# A nanobody against a Gag-pol polyprotein

## The starting interface

The starting design is a nanobody that sits across a loop, the adjoining strands and a helix of its target, a Gag-pol polyprotein from Pentapetalae (possibly just one domain). All structures and outcomes here are computed predictions, and none is a laboratory measurement.

Target: MVAYLRSMNIKTWKSVLFGWTPPQRTLPDGTLIEKPEMEWTVKEREASMENSKALDAIRGCVNINVDILIRTCASAKEAWETLACVFEGTPKA

Starting nanobody: QVQLVESGGGLVQAGGSLRLSCAASGSNFENYHMGWYRQAPGKQRDFLAVITIYGTTTYADSVKGRFTISRDNAKNTAYLQMNSLKVEDTAVYYCAAAYPGATRFDYWGQGTQVTVSS

This is the structural model for those sequences.
């Protein structure tokens, strides 16, 4: 799995390493809130797409019994870390 | 965890320019939203600018067009370029960081004094 994921382009692999969260904007008082998707910039859309590619790659490497554990993950990092916990025998990190 | 240290403050004439730096230590600087705030004596802390992990910027109306936030992830540093400074800009300037998904900036520097003289 790691060799396959490393064959992805650098942007996709960065989604696994650093994680993705929905884009945010600030209110006048400095509070951070999620942006509506219609307001996402090109870069923010690209990051979401790279996360989706990484998620698809991870899910393509696992059988259905393992996929059940990660299919609701929104981020590839979350999915990757969940698999690390399962295969290393550790509780939630 | 990230630790932030501001520098570049000082005394400047009205109409002048100043560039503040915010050096970050710790890991994963590129995965923090970075912001600048200021606080004048006896006043509440004011939001000035944010630059997200994707490079998107937002400015308070009071500084839009005069101030520019930027970041250099290779140097683990955020910047605030301040042009056309006014006496009203006199304050302690704070760098701040937020992890993606947070609702507020939880990491703060100690501040750097900016004094604008007429």
């Amino acid at each position: 799995m790691v060799a396959y994921l490393r064959s992805m382009n650098i942007k996709t692999w960065k989604s696994v390493l650093f994680g993705w969260t929905p884009p945010q904007r600030t209110l006048p008082d400095g509070t951070l809130i999620e942006k509506p998707e219609m307001e996402w910039t090109v870069k923010e859309r690209e990051a979401s797409m790279e996360n989706s590619k990484a998620l698809d790659a991870i899910r393509g490497c696992v059988n259905i019994n393992v996929d059940i554990l990660i299919r609701t993950c929104a981020s590839a990092k979350e999915a990757w870390e969940t698999l690390a916990c399962v295969f290393e025998g550790t509780p939630k990190a | 965890q990230v630790q932030l240290v501001e520098s570049g403050g000082g005394l400047v004439q009205a109409g002048g320019s100043l560039r503040l730096s915010c050096a970050a230590s710790g890991s994963n600087f590129e995965n923090y939203h970075m912001g600048w705030y200021r606080q004048a004596p006896g006043k509440q802390r004011d939001f000035l600018a944010v630059i997200t992990i994707y490079g998107t910027t937002t400015y308070a109306d009071s500084v839009k067009g005069r101030f520019t936030i930027s970041r250099d992830n290779a140097k683990n540093t955020a910047y605030l370029q301040m042009n056309s400074l006014k006496v009203e800009d006199t304050a302690v300037y704070y760098c701040a960081a937020a992890y993606p998904g947070a609702t507020r900036f939880d990491y703060w520097g100690q501040g750097t004094q900016v004094t604008v003289s007429s």

Numbering is sequential along each chain, with no antibody scheme. The nanobody's CDR3 runs past target Thr21, Gln24 and Leu32. In CDR1, His33 hydrogen-bonds to target Gln24. Framework Phe47 and CDR2's Val50 cover target Thr26, while Tyr54 and Thr56 meet the target helix at Glu44.

Each trial alters the nanobody and is compared with the reference, the best design so far.

## CDR3 and CDR1

Trial 1 is p.Pro100Phe + p.Gly101Ser + p.Phe105Asp. Pro100 rests against target Thr21, the Gly101 backbone hydrogen-bonds to target Gln24, and Phe105 covers target Leu32. The predicted effect is negative, and the variant has no reliable placement. A carboxylate is a poor partner for leucine, but any of these substitutions could be responsible.

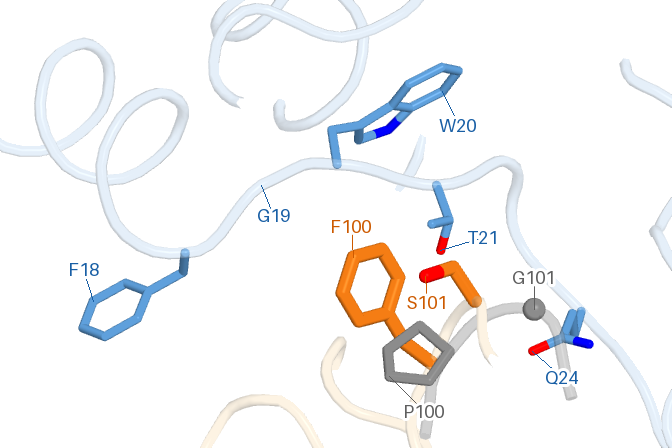
The p.Pro100Phe + p.Gly101Ser sites, laid onto the reference pose near target Phe18 to Thr21 and Gln24, with old side chains gray, new ones orange and target residues blue. Each close-up shows one of several predicted models, with close polar atoms joined by dashes; some don't hold up in repeat predictions, and the text doesn't count them.

Trial 2, p.Gly101Asn + p.Phe105Leu, changes the same partners of target Gln24 and Leu32. Its predicted effect is negative, with the binding position uncertain. Leucine keeps position 105 nonpolar, so either the ring's size or glycine's compactness may matter.

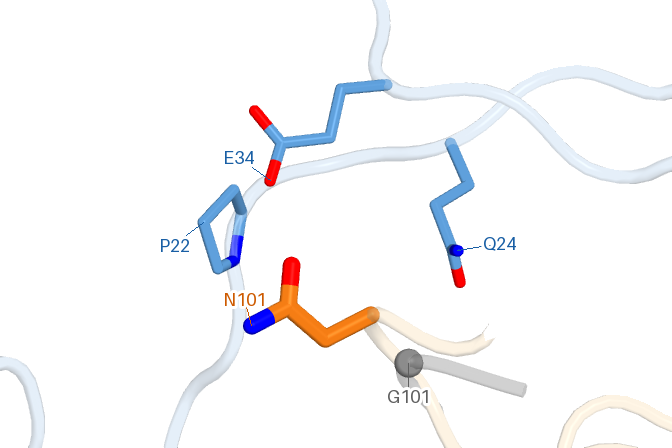
The p.Gly101Asn site with target Pro22, Gln24 and Glu34.

Trial 3 combines p.Glu30Tyr + p.Arg104Met, at residues that only graze target Phe18 and Leu32, respectively. The predicted effect is negative. No dependable pose emerges, which such faint original contacts do not explain.

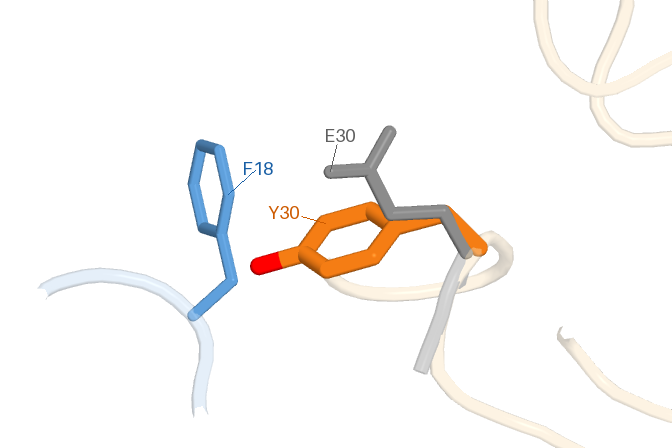
The p.Glu30Tyr site with target Phe18.

## The target's strands and loop

Trial 4, p.Val50Leu, lengthens a side chain lying against target Thr26. This has a negative predicted effect and leaves the pose unresolved. Valine's shorter, branched shape may fit better.

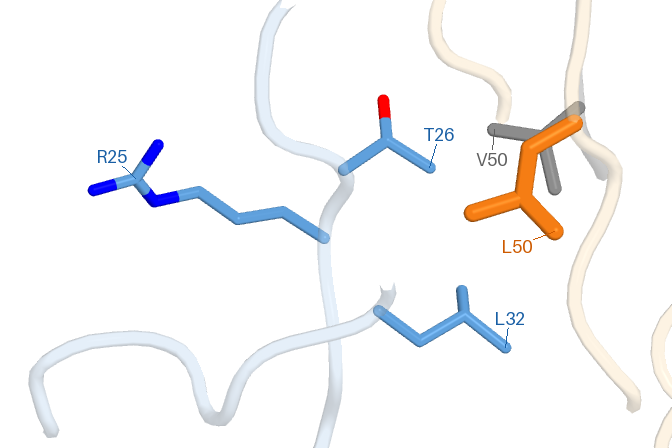
The p.Val50Leu site with target Arg25, Thr26 and Leu32.

Trial 5, p.Pro100Gln, replaces the ring beside target Thr21. The predicted effect is positive, and this becomes the reference. Gln100 hydrogen-bonds to the backbone of target Gly19 and Thr21 and to the Thr21 side chain, and leans on target Trp20. The nanobody's Gly101 gains a backbone bond to target Thr21. An amide both donates and accepts hydrogen bonds, which probably suits this loop's exposed polar groups.

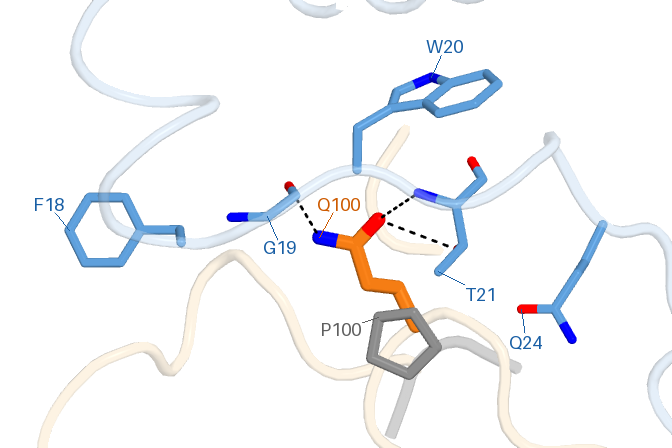
The p.Pro100Gln site with target Phe18 to Thr21 and Gln24.

## CDR2 and its surroundings

Trial 6 is p.Tyr54Asn + p.Ala98Gly. Tyr54 lies across target Glu44 and Ala47, while Ala98 brushes target Leu32. The predicted effect is strongly negative, and no convincing pose remains. Losing the broad aromatic surface is a plausible cause, though glycine could also loosen CDR3.

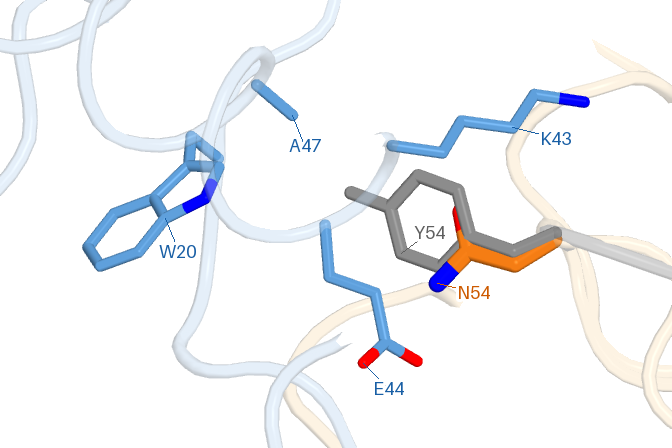
The p.Tyr54Asn site, laid onto the reference pose near target Trp20, Lys43, Glu44 and Ala47.

Trial 7, p.Gly55Asp, adds a side chain where there is no lasting target contact. With a positive predicted effect, it joins the reference. Asp55 forms a salt bridge with target Lys43, so the gain likely comes from pairing opposite charges.

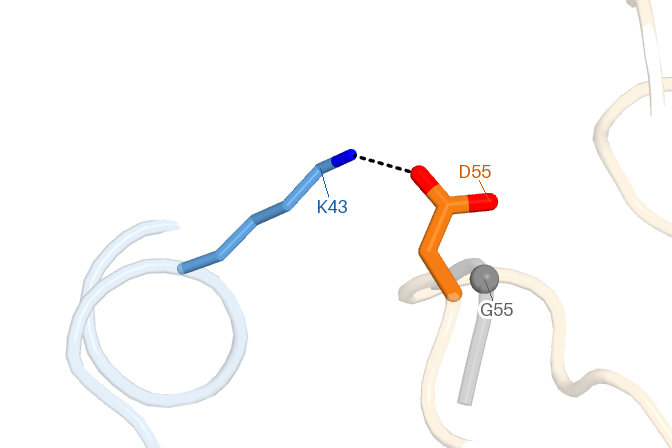
The p.Gly55Asp site with target Lys43.

Trial 8 makes p.Asn31Gly + p.Val50Leu + p.Tyr99Phe. Asn31 grazes target Phe18, Tyr99 hydrogen-bonds to that residue's backbone, and Val50 meets target Thr26. Together their predicted effect is negative. Gly31 and Phe99 lose steady contact, although Gln100 now bonds to the target Phe18 backbone and touches target Trp20. Leu50 still meets target Thr26, but the nanobody's Phe47 leaves target Asp29. Leu50 is a suspect, given trial 4.

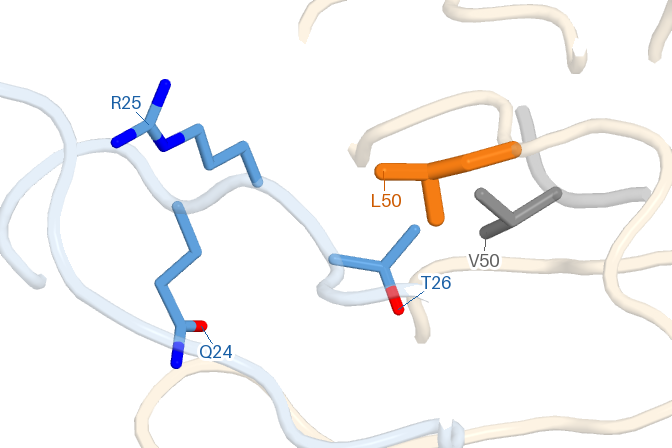
The p.Val50Leu site with target Gln24, Arg25 and Thr26.

Trial 9, p.Tyr54Arg, replaces the ring now resting on target Lys43, Glu44 and Ala47. The predicted effect is strongly negative, with no trustworthy placement. Arginine could in principle pair with target Glu44, but it brings positive charge near target Lys43. Together with trial 6, this suggests that the helix favors a flat ring.

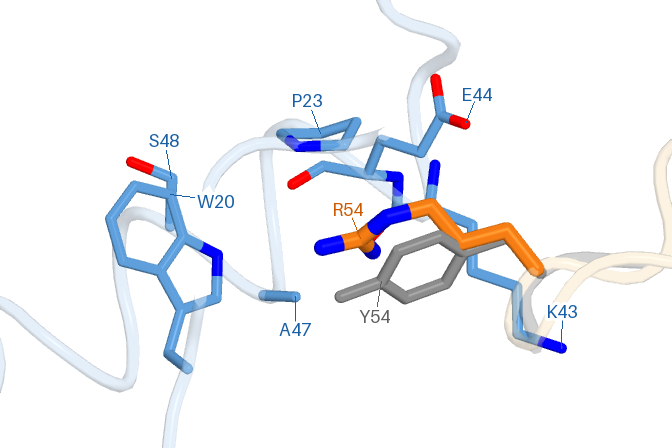
The p.Tyr54Arg site, laid onto the reference pose near target Trp20, Pro23, Lys43, Glu44, Ala47 and Ser48.

## Around target Leu32 and Phe18

Trial 10 is p.Thr58Ser + p.Thr103Arg. Thr58 presses against target Thr26, and Thr103 bonds backbone to backbone with target Leu32. The predicted effect is positive, so both are carried forward. Ser58 only skims target Thr26, and Arg103 keeps the backbone bond. These contacts do not explain the gain.

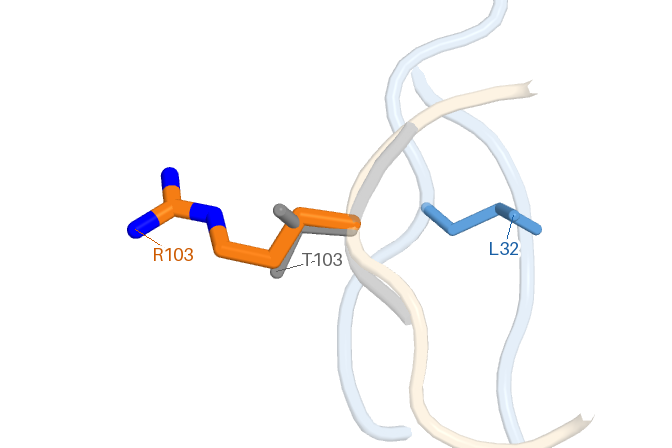
The p.Thr103Arg site with target Leu32.

Trial 11 introduces p.Asn28Ile + p.Asn31Ile + p.Tyr99Leu. Both asparagines now lie against target Phe18, whose backbone accepts a hydrogen bond from Tyr99. A positive predicted effect brings all three into the reference. The isoleucines keep contact with target Phe18. Leu99 has no steady partner, but Gln100 bonds to the target Phe18 backbone and nestles against target Thr21. Nonpolar side chains plausibly suit the phenyl ring better than amides do, though no substitution is isolated.

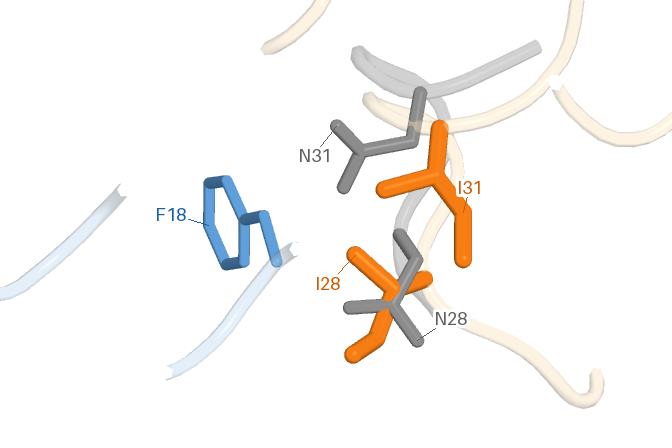
The p.Asn28Ile + p.Asn31Ile sites with target Phe18.

Trial 12 is p.Thr52Asn + p.Ser58Arg + p.Arg103Val. Thr52 and Ser58 lightly touch target Gln24 and Thr26, respectively, and Arg103 holds the backbone bond to target Leu32. Here the predicted effect is strongly negative. Val103 keeps that bond and Asn52 gains one to target Glu44, but Arg58 sits near target Arg25. The nanobody's Phe47 shifts from target Asp29 and Gly30 to Pro28. Repulsion between the arginines may contribute.

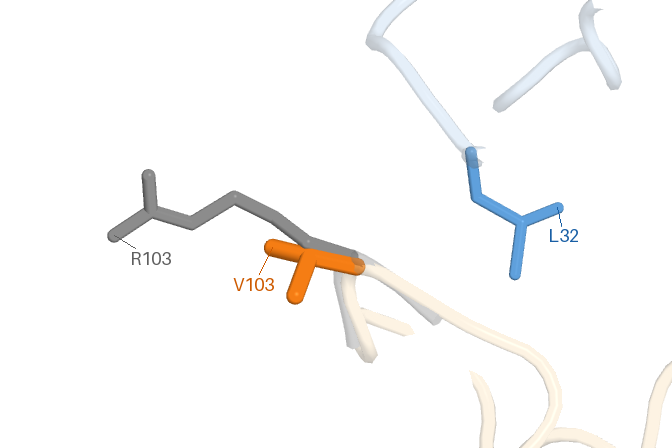
The p.Arg103Val site with target Leu32.

## The CDR3 tip and position 50

Trial 13, p.Gln100Arg, replaces the amide bonded to target Thr21 and the backbone of target Phe18 and Gly19. Its predicted effect is strongly negative. Arg100 keeps the bonds to those backbone groups, but neither it nor Gly101 bonds to target Thr21, and its charge approaches target Lys77. Lost bonds and repulsion probably both count.

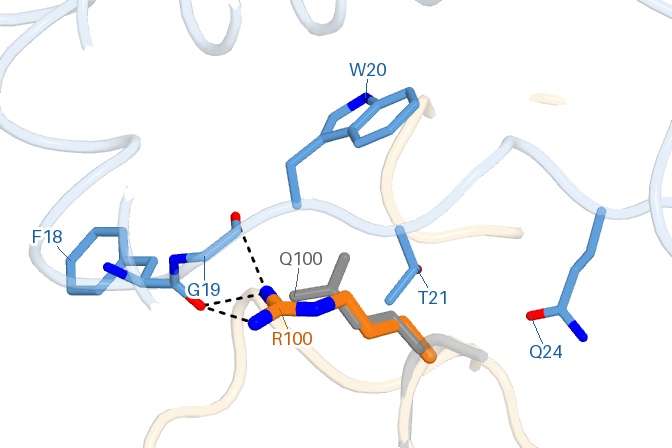
The p.Gln100Arg site with target Phe18 to Thr21 and Gln24.

Trial 14 applies p.Val50Leu to the current reference, where valine still meets target Thr26. The predicted effect is negative. Leu50 touches target Arg25 and Leu32 as well as Thr26, so wider contact need not mean better fit. All the Leu50 variants are consistent with a site shaped for valine.

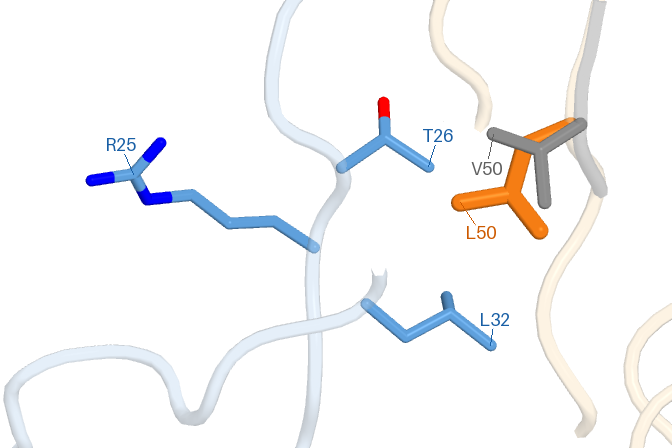
The p.Val50Leu site with target Arg25, Thr26 and Leu32.

Trial 15, p.Gly101Asp, alters a residue whose backbone bonds to target Thr21 and Gln24. The predicted effect is strongly negative, and the pose becomes uncertain. Since the serine and asparagine variants also fare poorly, this position may need glycine's small size or backbone freedom.

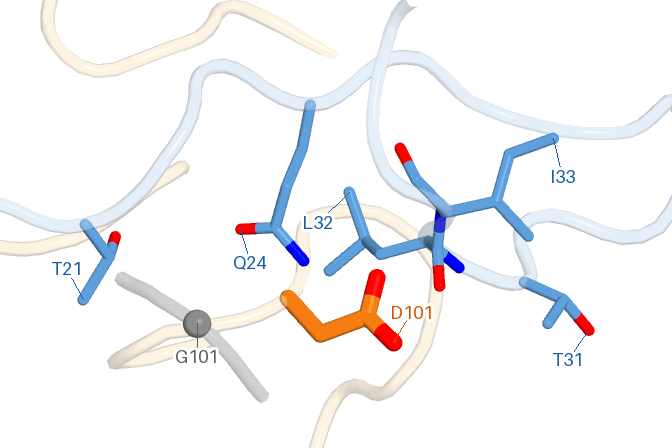
The p.Gly101Asp site, laid onto the reference pose near target Thr21, Gln24 and Thr31 to Ile33.

Trial 16, p.Ala102His, enlarges a residue whose backbone bonds to target Gln24. The predicted effect is essentially neutral, and the reference keeps alanine. His102 preserves the bond, suggesting that the main chain does the work here.

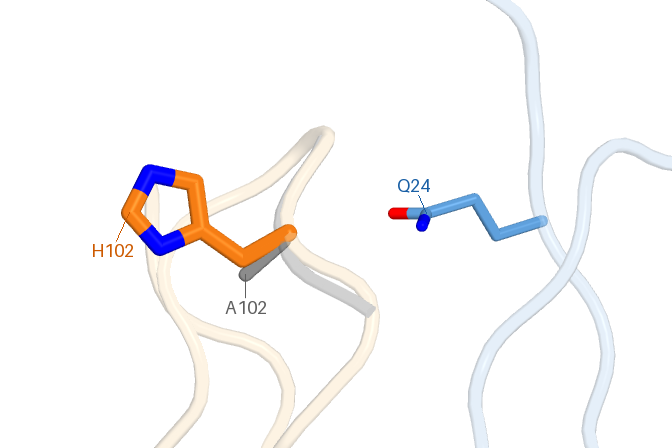
The p.Ala102His site with target Gln24.

Trial 17 is p.Thr56Pro + p.Gln100Tyr + p.Ala102Thr. Thr56 now only brushes target Lys35, Thr41 and Glu44, Gln100 bonds to target Phe18, Gly19 and Thr21, and Ala102 bonds to target Gln24. The combined predicted effect is strongly negative. Pro56 skims target Thr41 and Glu44, and Thr102 keeps its backbone bond. Tyr100 lies along the target loop, bonding to the backbone of Gly19 and Trp20. As in trial 13, positions 100 and 101 lose their bonds to target Thr21, a possible shared cause, though proline may also strain CDR2.

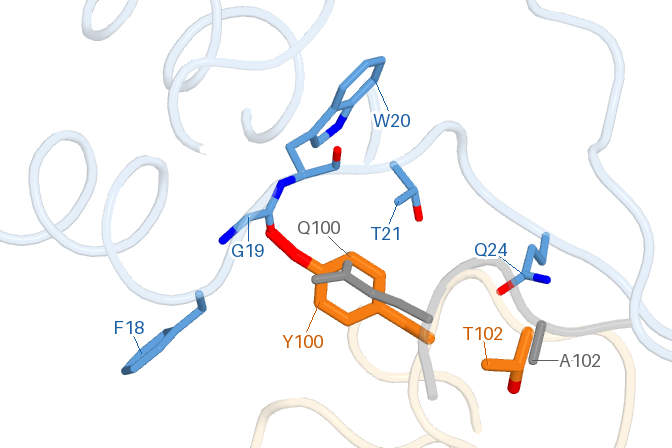
The p.Gln100Tyr + p.Ala102Thr sites with target Phe18 to Thr21 and Gln24.

## What the target wants

The best design comes from trial 11 and carries p.Asn28Ile + p.Asn31Ile + p.Gly55Asp + p.Thr58Ser + p.Tyr99Leu + p.Pro100Gln + p.Thr103Arg. It is predicted to be far better than the start, with moderate confidence in its interface.

Final nanobody: QVQLVESGGGLVQAGGSLRLSCAASGSIFEIYHMGWYRQAPGKQRDFLAVITIYDTTSYADSVKGRFTISRDNAKNTAYLQMNSLKVEDTAVYYCAAALQGARRFDYWGQGTQVTVSS

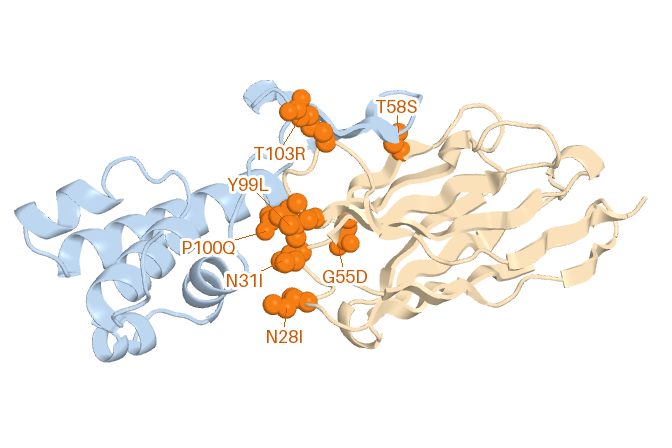
The whole final complex, with the target pale blue, the nanobody pale orange and side chains that differ from the start as orange spheres.

At the target loop, the predictions favor nanobody Gln100 and Gly101, bonded to target Thr21. Along the strands, they favor backbone bonds from nanobody positions 101 to 103 to target Gln24 and Leu32, with some side-chain freedom at 102, and compact Val50 against target Thr26. Nanobody His33, Phe47 and Phe105 complete this surface, though none is tested alone. At the helix, they favor aromatic Tyr54 and acidic Asp55 facing target Lys43. Ile28 and Ile31 beside target Phe18, like Ser58 and Arg103, are supported only in combination.

The predictions argue against adding a side chain at nanobody position 101, lengthening Val50 to leucine, giving up the Tyr54 ring, or placing arginine near target Lys43, Lys77 or, less certainly, Arg25.